# Point mutations in a minibinder against RimM

The target was ribosome maturation factor RimM from an unclassified Spiroplasma.

Target sequence: MKFVKIGKVINTHALKGEVKIRCLMPKYERFFDANHDIYFYDSNNYTYEILTVVSSRSHKGDLLVKFKNYDYINDILFLKTQDLFQLSNNPHLVNDDEVENYIGLQVINVDDNSLIGEVIDYFITKAHGVFVIQTVIGEQKMLADVSQFIMNILWEQNTVYVKLMPNCKVKCN

Starting binder sequence: MSEELKAIRRALFAGMLPFAEKGDTEGQYRVYEAFVEAFPEYADEIKGMYEQILIVFAQFEAYERNQ

The two are predicted to dock like this:
Amino acid sequence: MKFVKIGKVINTHALKGEVKIRCLMPKYERFFDANHDIYFYDSNNYTYEILTVVSSRSHKGDLLVKFKNYDYINDILFLKTQDLFQLSNNPHLVNDDEVENYIGLQVINVDDNSLIGEVIDYFITKAHGVFVIQTVIGEQKMLADVSQFIMNILWEQNTVYVKLMPNCKVKCN
Amino acid sequence: MSEELKAIRRALFAGMLPFAEKGDTEGQYRVYEAFVEAFPEYADEIKGMYEQILIVFAQFEAYERNQ
Repeated sequence: MKFVKIGKVINTHALKGEVKIRCLMPKYERFFDANHDIYFYDSNNYTYEILTVVSSRSHKGDLLVKFKNYDYINDILFLKTQDLFQLSNNPHLVNDDEVENYIGLQVINVDDNSLIGEVIDYFITKAHGVFVIQTVIGEQKMLADVSQFIMNILWEQNTVYVKLMPNCKVKCN
Repeated sequence: MSEELKAIRRALFAGMLPFAEKGDTEGQYRVYEAFVEAFPEYADEIKGMYEQILIVFAQFEAYERNQ
């Protein structure tokens, strides 16, 4: 399961649990309509945790959002500066016009933990996405966005773990 | 990375894909040659793109075979 960054909590707002959120793109504002679920990464438990929107309103190009069960400023201070996410398979993200926010991820080889490079482009073909990677040795590589090669994305570490030699299913020796 | 090179990579991929789906290696190469002719100032970059695109096509085939 992959998570896609949709915005960032800029600061708290007022005393009753509102936060100011900057969306990465205007079309992501729909994810903050009432009763939508979104996610943040809990670094203490190493898990993505759910936030349920109660309300939102526009404020000077950003959103003022209240989440369920966070009724006072002290309850949501932990969200300051946190990135907010949606599931990659959410129907409102599956869109041919969608800009993927993978650019800038560091690429680590899962087999030896070595740094391969940085994602510099991502584009969708008719069936699968493709990562374009600027490698540390100067070459540009391309890697299919499929489960044999893309192991995990850790947004809080700005990192994607990849596997370059995936043929164990057929010829595991 | 320049926006022009990004557009060239995506267009080269799109041009080669139908030939890859047919197993037409000569067609894939002809598309590459057409791009080098159209953008001779980027010939080295386009060569690298072509090689990487062939690798991605093999990755797609391996994934589809395992589904």

All structures and binding effects here were computed, and experiments might show otherwise.

## 1. F13->P

F13->P, in binder helix 1, was predicted to be neutral, and the starting design remained the incumbent. Phenylalanine had lain against target F123, T125, V130 and M142, whereas proline reached only F123. Binder R9 gained contact with target F123 and a salt bridge to D121, while binder M1, K6 and Q59 lost touch with target I120, D121 and L143, respectively. The R9 gains may have compensated, though the contacts did not fully explain the tolerance of a helix-breaking residue.

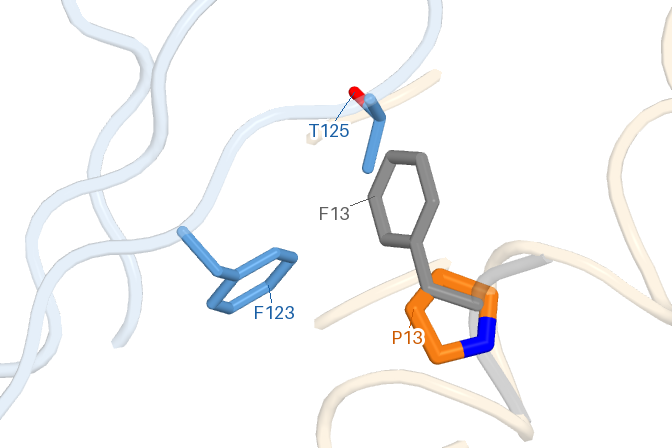
F13->P near target F123 and T125, with the old binder overlaid on the new pose, the old side chain gray, the new one orange and target residues blue. In every panel, a dashed line is a polar contact in that particular model; only those that persist from model to model count as bonds in the text.

## 2. F13->Q

F13->Q was predicted to weaken binding greatly and was dropped. The variant could not be placed reliably on the target. Since proline had been tolerated, lost bulk seemed a less likely cause than a polar amide facing the hydrophobic target residues F123, V130 and M142.

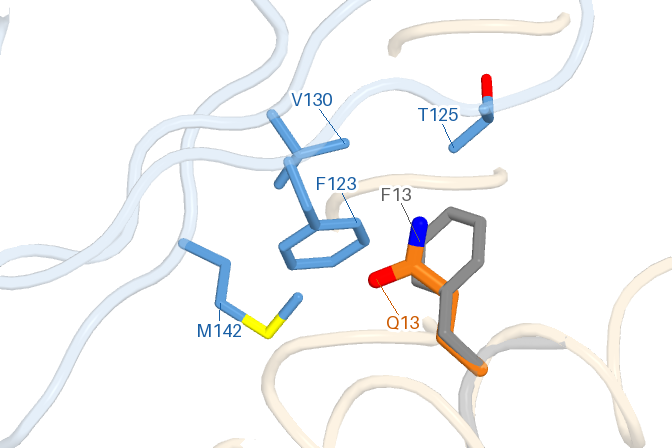
F13->Q overlaid on the incumbent's pose, with target F123, T125, V130 and M142.

## 3. Q52->E

In helix 3, Q52->E ranked level with the incumbent and was not kept. Like glutamine, glutamate rested against target K141 and M142 and hydrogen-bonded to the M142 backbone. Binder F60 also picked up target V146. The similar shape apparently preserved the fit, and a negative charge beside the target lysine brought no evident advantage.

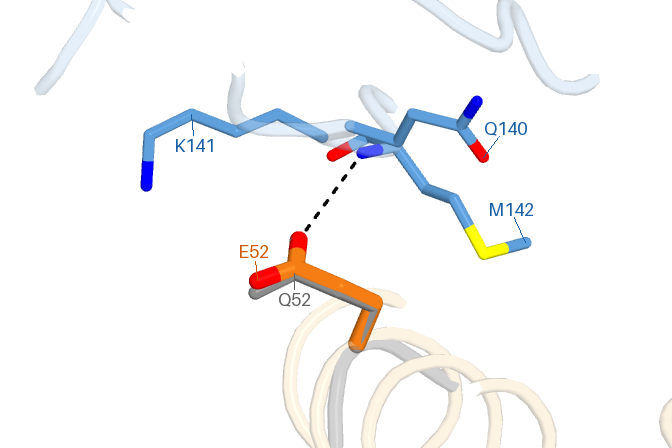
Q52->E beside target Q140, K141 and M142, with the old binder overlaid on the new pose.

## 4. V56->M

V56->M, also in helix 3, ranked far worse and was discarded. Valine had fitted against target V130 and M142, but methionine yielded no dependable model of the complex. Both are hydrophobic, so the longer side chain probably lacked room against the target strands.

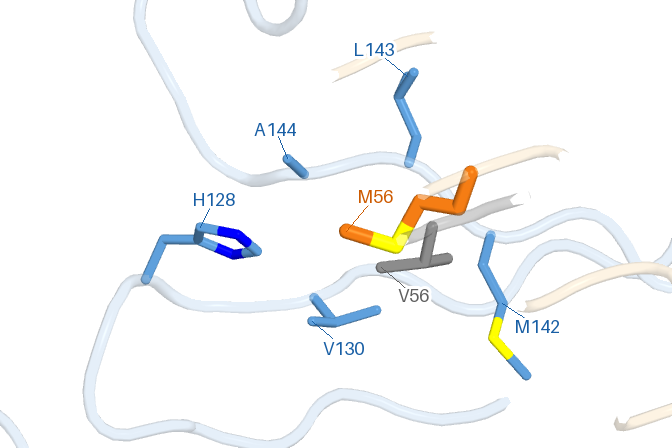
V56->M with target H128, V130, M142, L143 and A144.

## 5. F13->W

Predicted binding was essentially unchanged by F13->W, so the incumbent stayed. Tryptophan covered the same target residues as phenylalanine: F123, T125, V130 and M142. Elsewhere, binder F60 gained target V146 and binder Q59 lost target L143. The patch seemed to accept largely nonpolar side chains of quite different sizes without rewarding extra bulk.

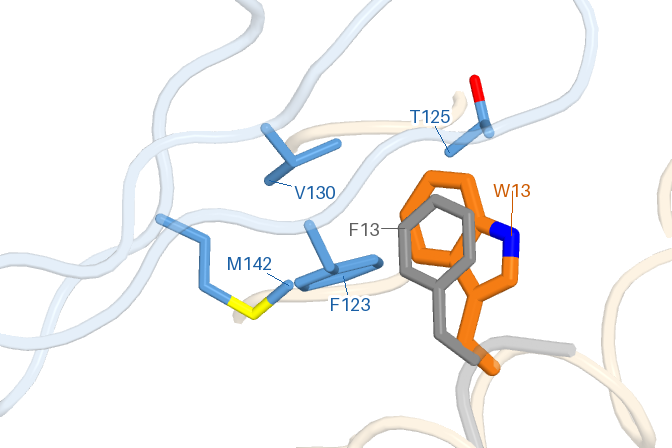
F13->W with target F123, T125, V130 and M142.

## 6. Q59->I

Q59->I, in helix 3, was predicted to diminish binding and was set aside. Glutamine had contacted target L143, A144 and F149 while hydrogen-bonding to the A144 backbone. The variant's placement was uncertain, but an isoleucine side chain cannot make that bond, which plausibly explained the decline.

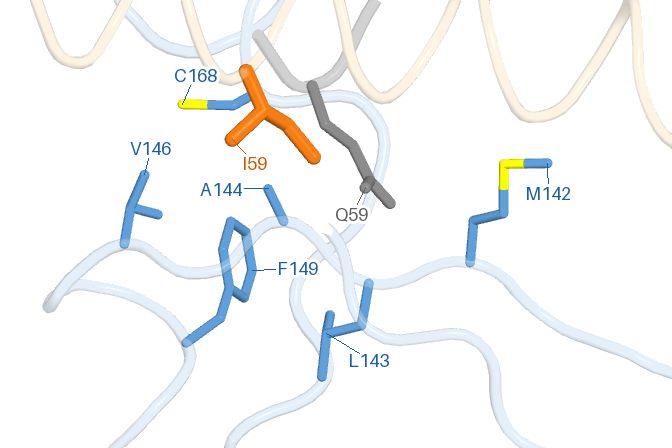
Q59->I amid target residues including L143, A144, V146 and F149.

## 7. F60->N

F60->N was predicted to be strongly deleterious, and phenylalanine was retained. From helix 3, its ring had met target H128, V130 and A144. No trustworthy binding arrangement emerged with asparagine, which was probably too small and polar to cover that surface.

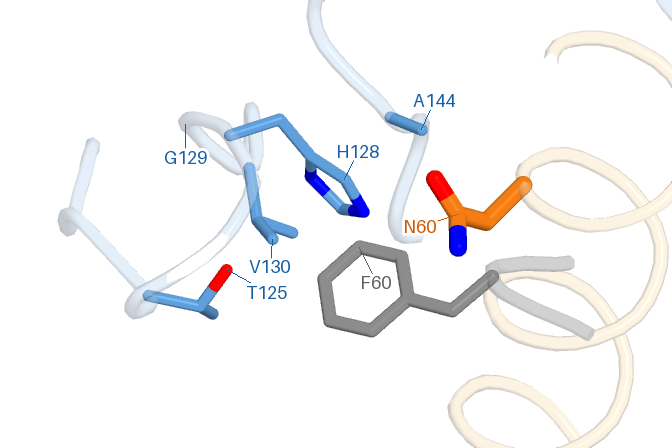
F60->N with target T125, H128, G129, V130 and A144.

## 8. A62->I

A62->I, late in helix 3, was predicted to strengthen binding, and this variant became the incumbent. Alanine had only grazed target Q148. Isoleucine reached F149 and M165 in the target's loops, and binder F60 added contact with target V146. The larger side chain likely helped by covering a hydrophobic patch beyond alanine's reach.

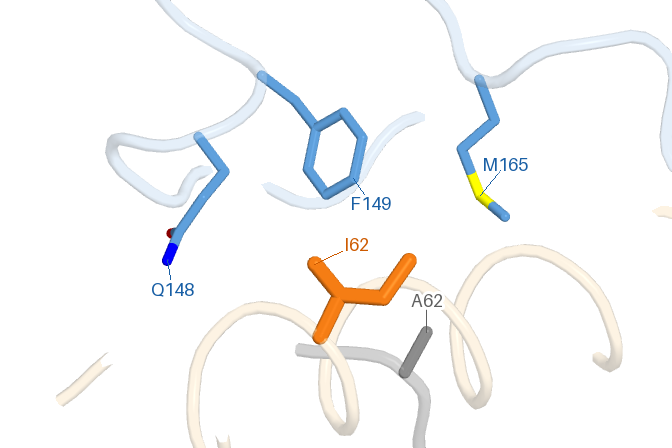
A62->I with target Q148, F149 and M165.

## 9. I53->Y

Against the incumbent carrying I62, I53->Y ranked far worse and was rejected. This helix 3 isoleucine had leaned on target M142, and the tyrosine variant had no well-defined pose. A bulky ring with a polar tip may have been hard to accommodate where several binder side chains already converged on that methionine.

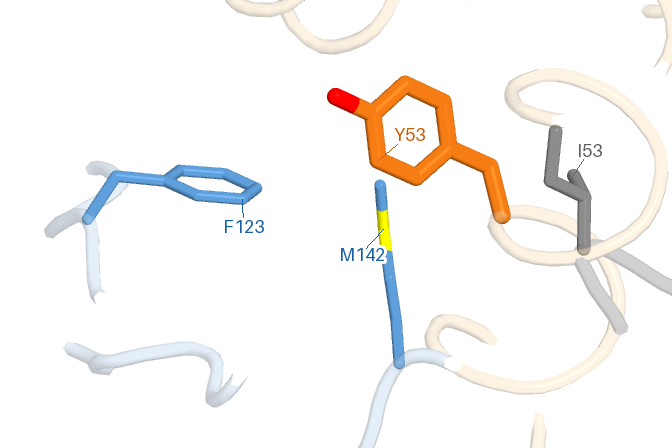
I53->Y near target F123 and M142.

## 10. Q59->I

Q59->I, now on the I62 background, was predicted to weaken binding sharply and was not adopted. In this incumbent, glutamine touched target M165 as well as L143, A144 and F149, and still bonded to the A144 backbone. The variant again could not be positioned with confidence. The added hydrophobic contact from binder I62 apparently did not make that hydrogen bond dispensable.

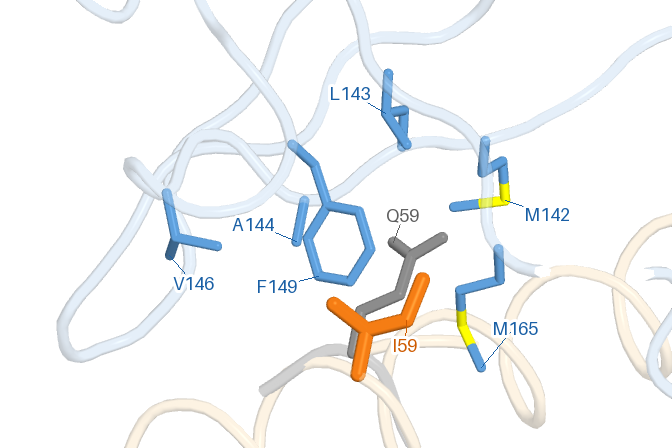
Q59->I overlaid on the incumbent's pose, with target residues including L143, A144, F149 and M165.

## 11. Q52->R

Q52->R was predicted to be deleterious, leaving the incumbent in place. Arginine touched target Q140 and M142 but gave up glutamine's contact with K141 and its bond to the M142 backbone. The binder shifted: its Q59 bonded to that backbone and its F60 met target A127, while its R9 and I53 came away from target M142 and its M1 from target I120. As glutamate had been tolerated, arginine's length or its positive charge near target K141 was the likely problem.

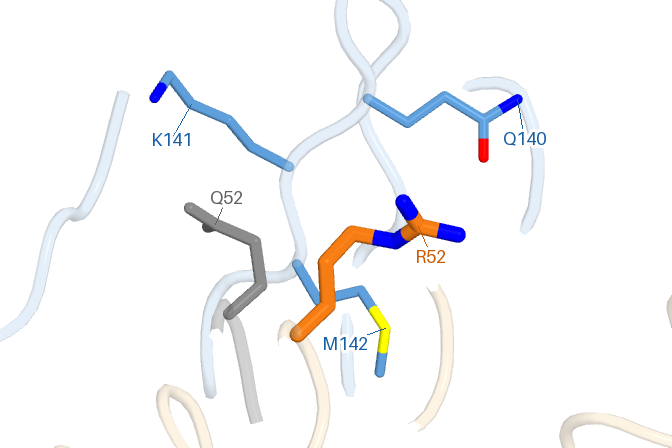
Q52->R with target Q140, K141 and M142.

## 12. A58->E

A58->E, in helix 3, was predicted to boost binding and was carried forward with I62. Alanine had scarcely reached target M165, whereas glutamate settled against it, although binder F60 lost target V146. No new salt bridge or hydrogen bond appeared, so the benefit may have come from glutamate's methylene groups meeting the methionine.

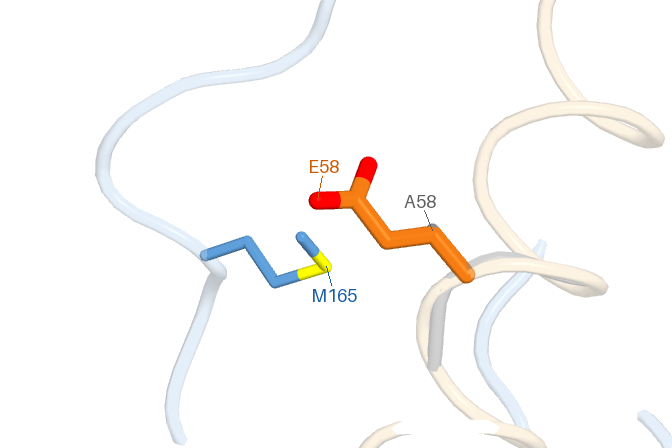
A58->E beside target M165, with the old binder overlaid on the new pose.

## 13. I53->K

I53->K was predicted to diminish binding severely and was dropped. Isoleucine had supplied a nonpolar contact with target M142, and the lysine variant gave no reliable complex. Burying a charge there would probably be costly. Together with the tyrosine result, this suggested a need for a compact hydrophobic side chain.

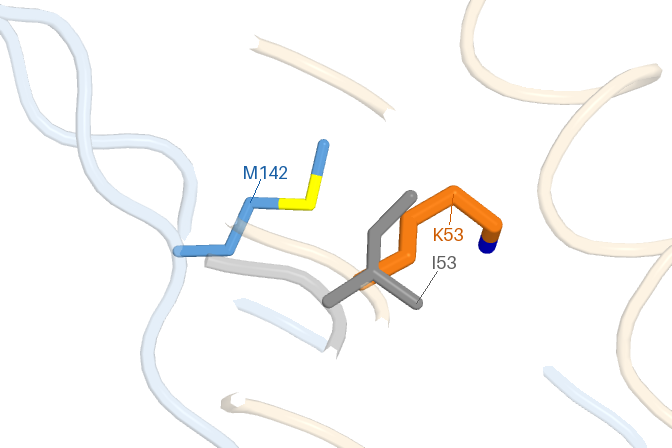
I53->K beside target M142.

## 14. T25->Y

In helix 2, T25->Y ranked about the same as the incumbent and was not retained. Threonine had made no consistent contact with the target, and tyrosine merely brushed target K171. The position was presumably too peripheral for the ring to contribute.

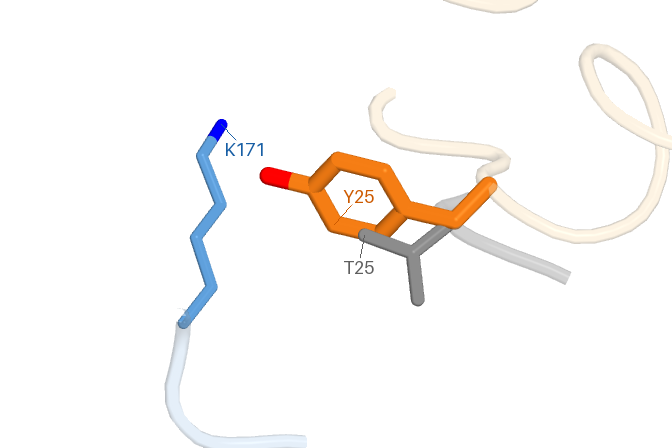
T25->Y with target K171.

## 15. L17->E

L17->E, in helix 1, was predicted to be beneficial and joined E58 and I62 in the incumbent. Leucine had simply rested on target K126. Glutamate kept that contact and added a hydrogen bond to the K126 backbone, which probably secured this target loop better. Its negative charge may also have suited the lysine, although no salt bridge between them was modelled.

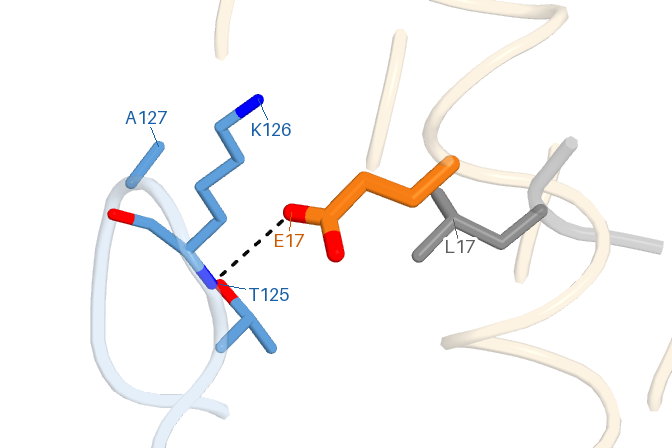
L17->E with target T125, K126 and A127.

## 16. K22->A

K22->A, in helix 1, was predicted to be neutral, and lysine was kept. Neither side chain engaged the target persistently, which likely accounted for the result. Binder F60 gained contact with target V130 without appreciably changing the ranking.

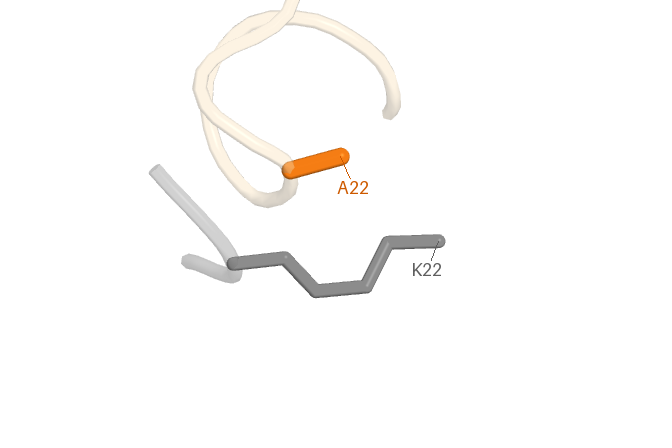
K22->A, with no target residue near enough to be drawn.

## The final design and what RimM favored

The best design carried L17->E + A58->E + A62->I. It ranked far better than the start, and its interface was predicted with confidence.

Final binder sequence: MSEELKAIRRALFAGMEPFAEKGDTEGQYRVYEAFVEAFPEYADEIKGMYEQILIVFEQFEIYERNQ

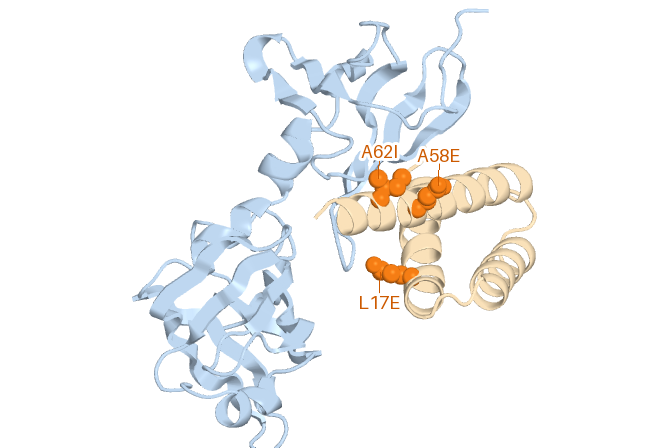
The final complex, with the target pale blue, the binder pale orange and side chains that differ from the start as orange spheres.

The predictions favored a hydrophobic core, presented by binder helices 1 and 3, over target F123, V130, M142 and A144. Compact aliphatic side chains suited binder positions 53 and 56, and phenylalanine suited 60. Position 13 accepted phenylalanine, tryptophan or even proline. Isoleucine at 62 extended the interface onto target F149 and M165, with binder E58 also meeting M165.

Around that core, the predictions favored side chains that bonded to the target backbone: glutamine or glutamate at binder position 52 for M142, glutamine at 59 for A144, and glutamate at 17 for K126. The final model also held salt bridges from binder R10, E21 and E64 to target D121, K126 and R22, respectively, though no variant tested them.

The changes to avoid, by these predictions, were polar amides at binder positions 13 and 60, longer or bulkier side chains at 53 and 56, arginine at 52, and loss of the hydrogen-bonding side chain at 59. The mutations at outlying positions 22 and 25 offered no predicted gain.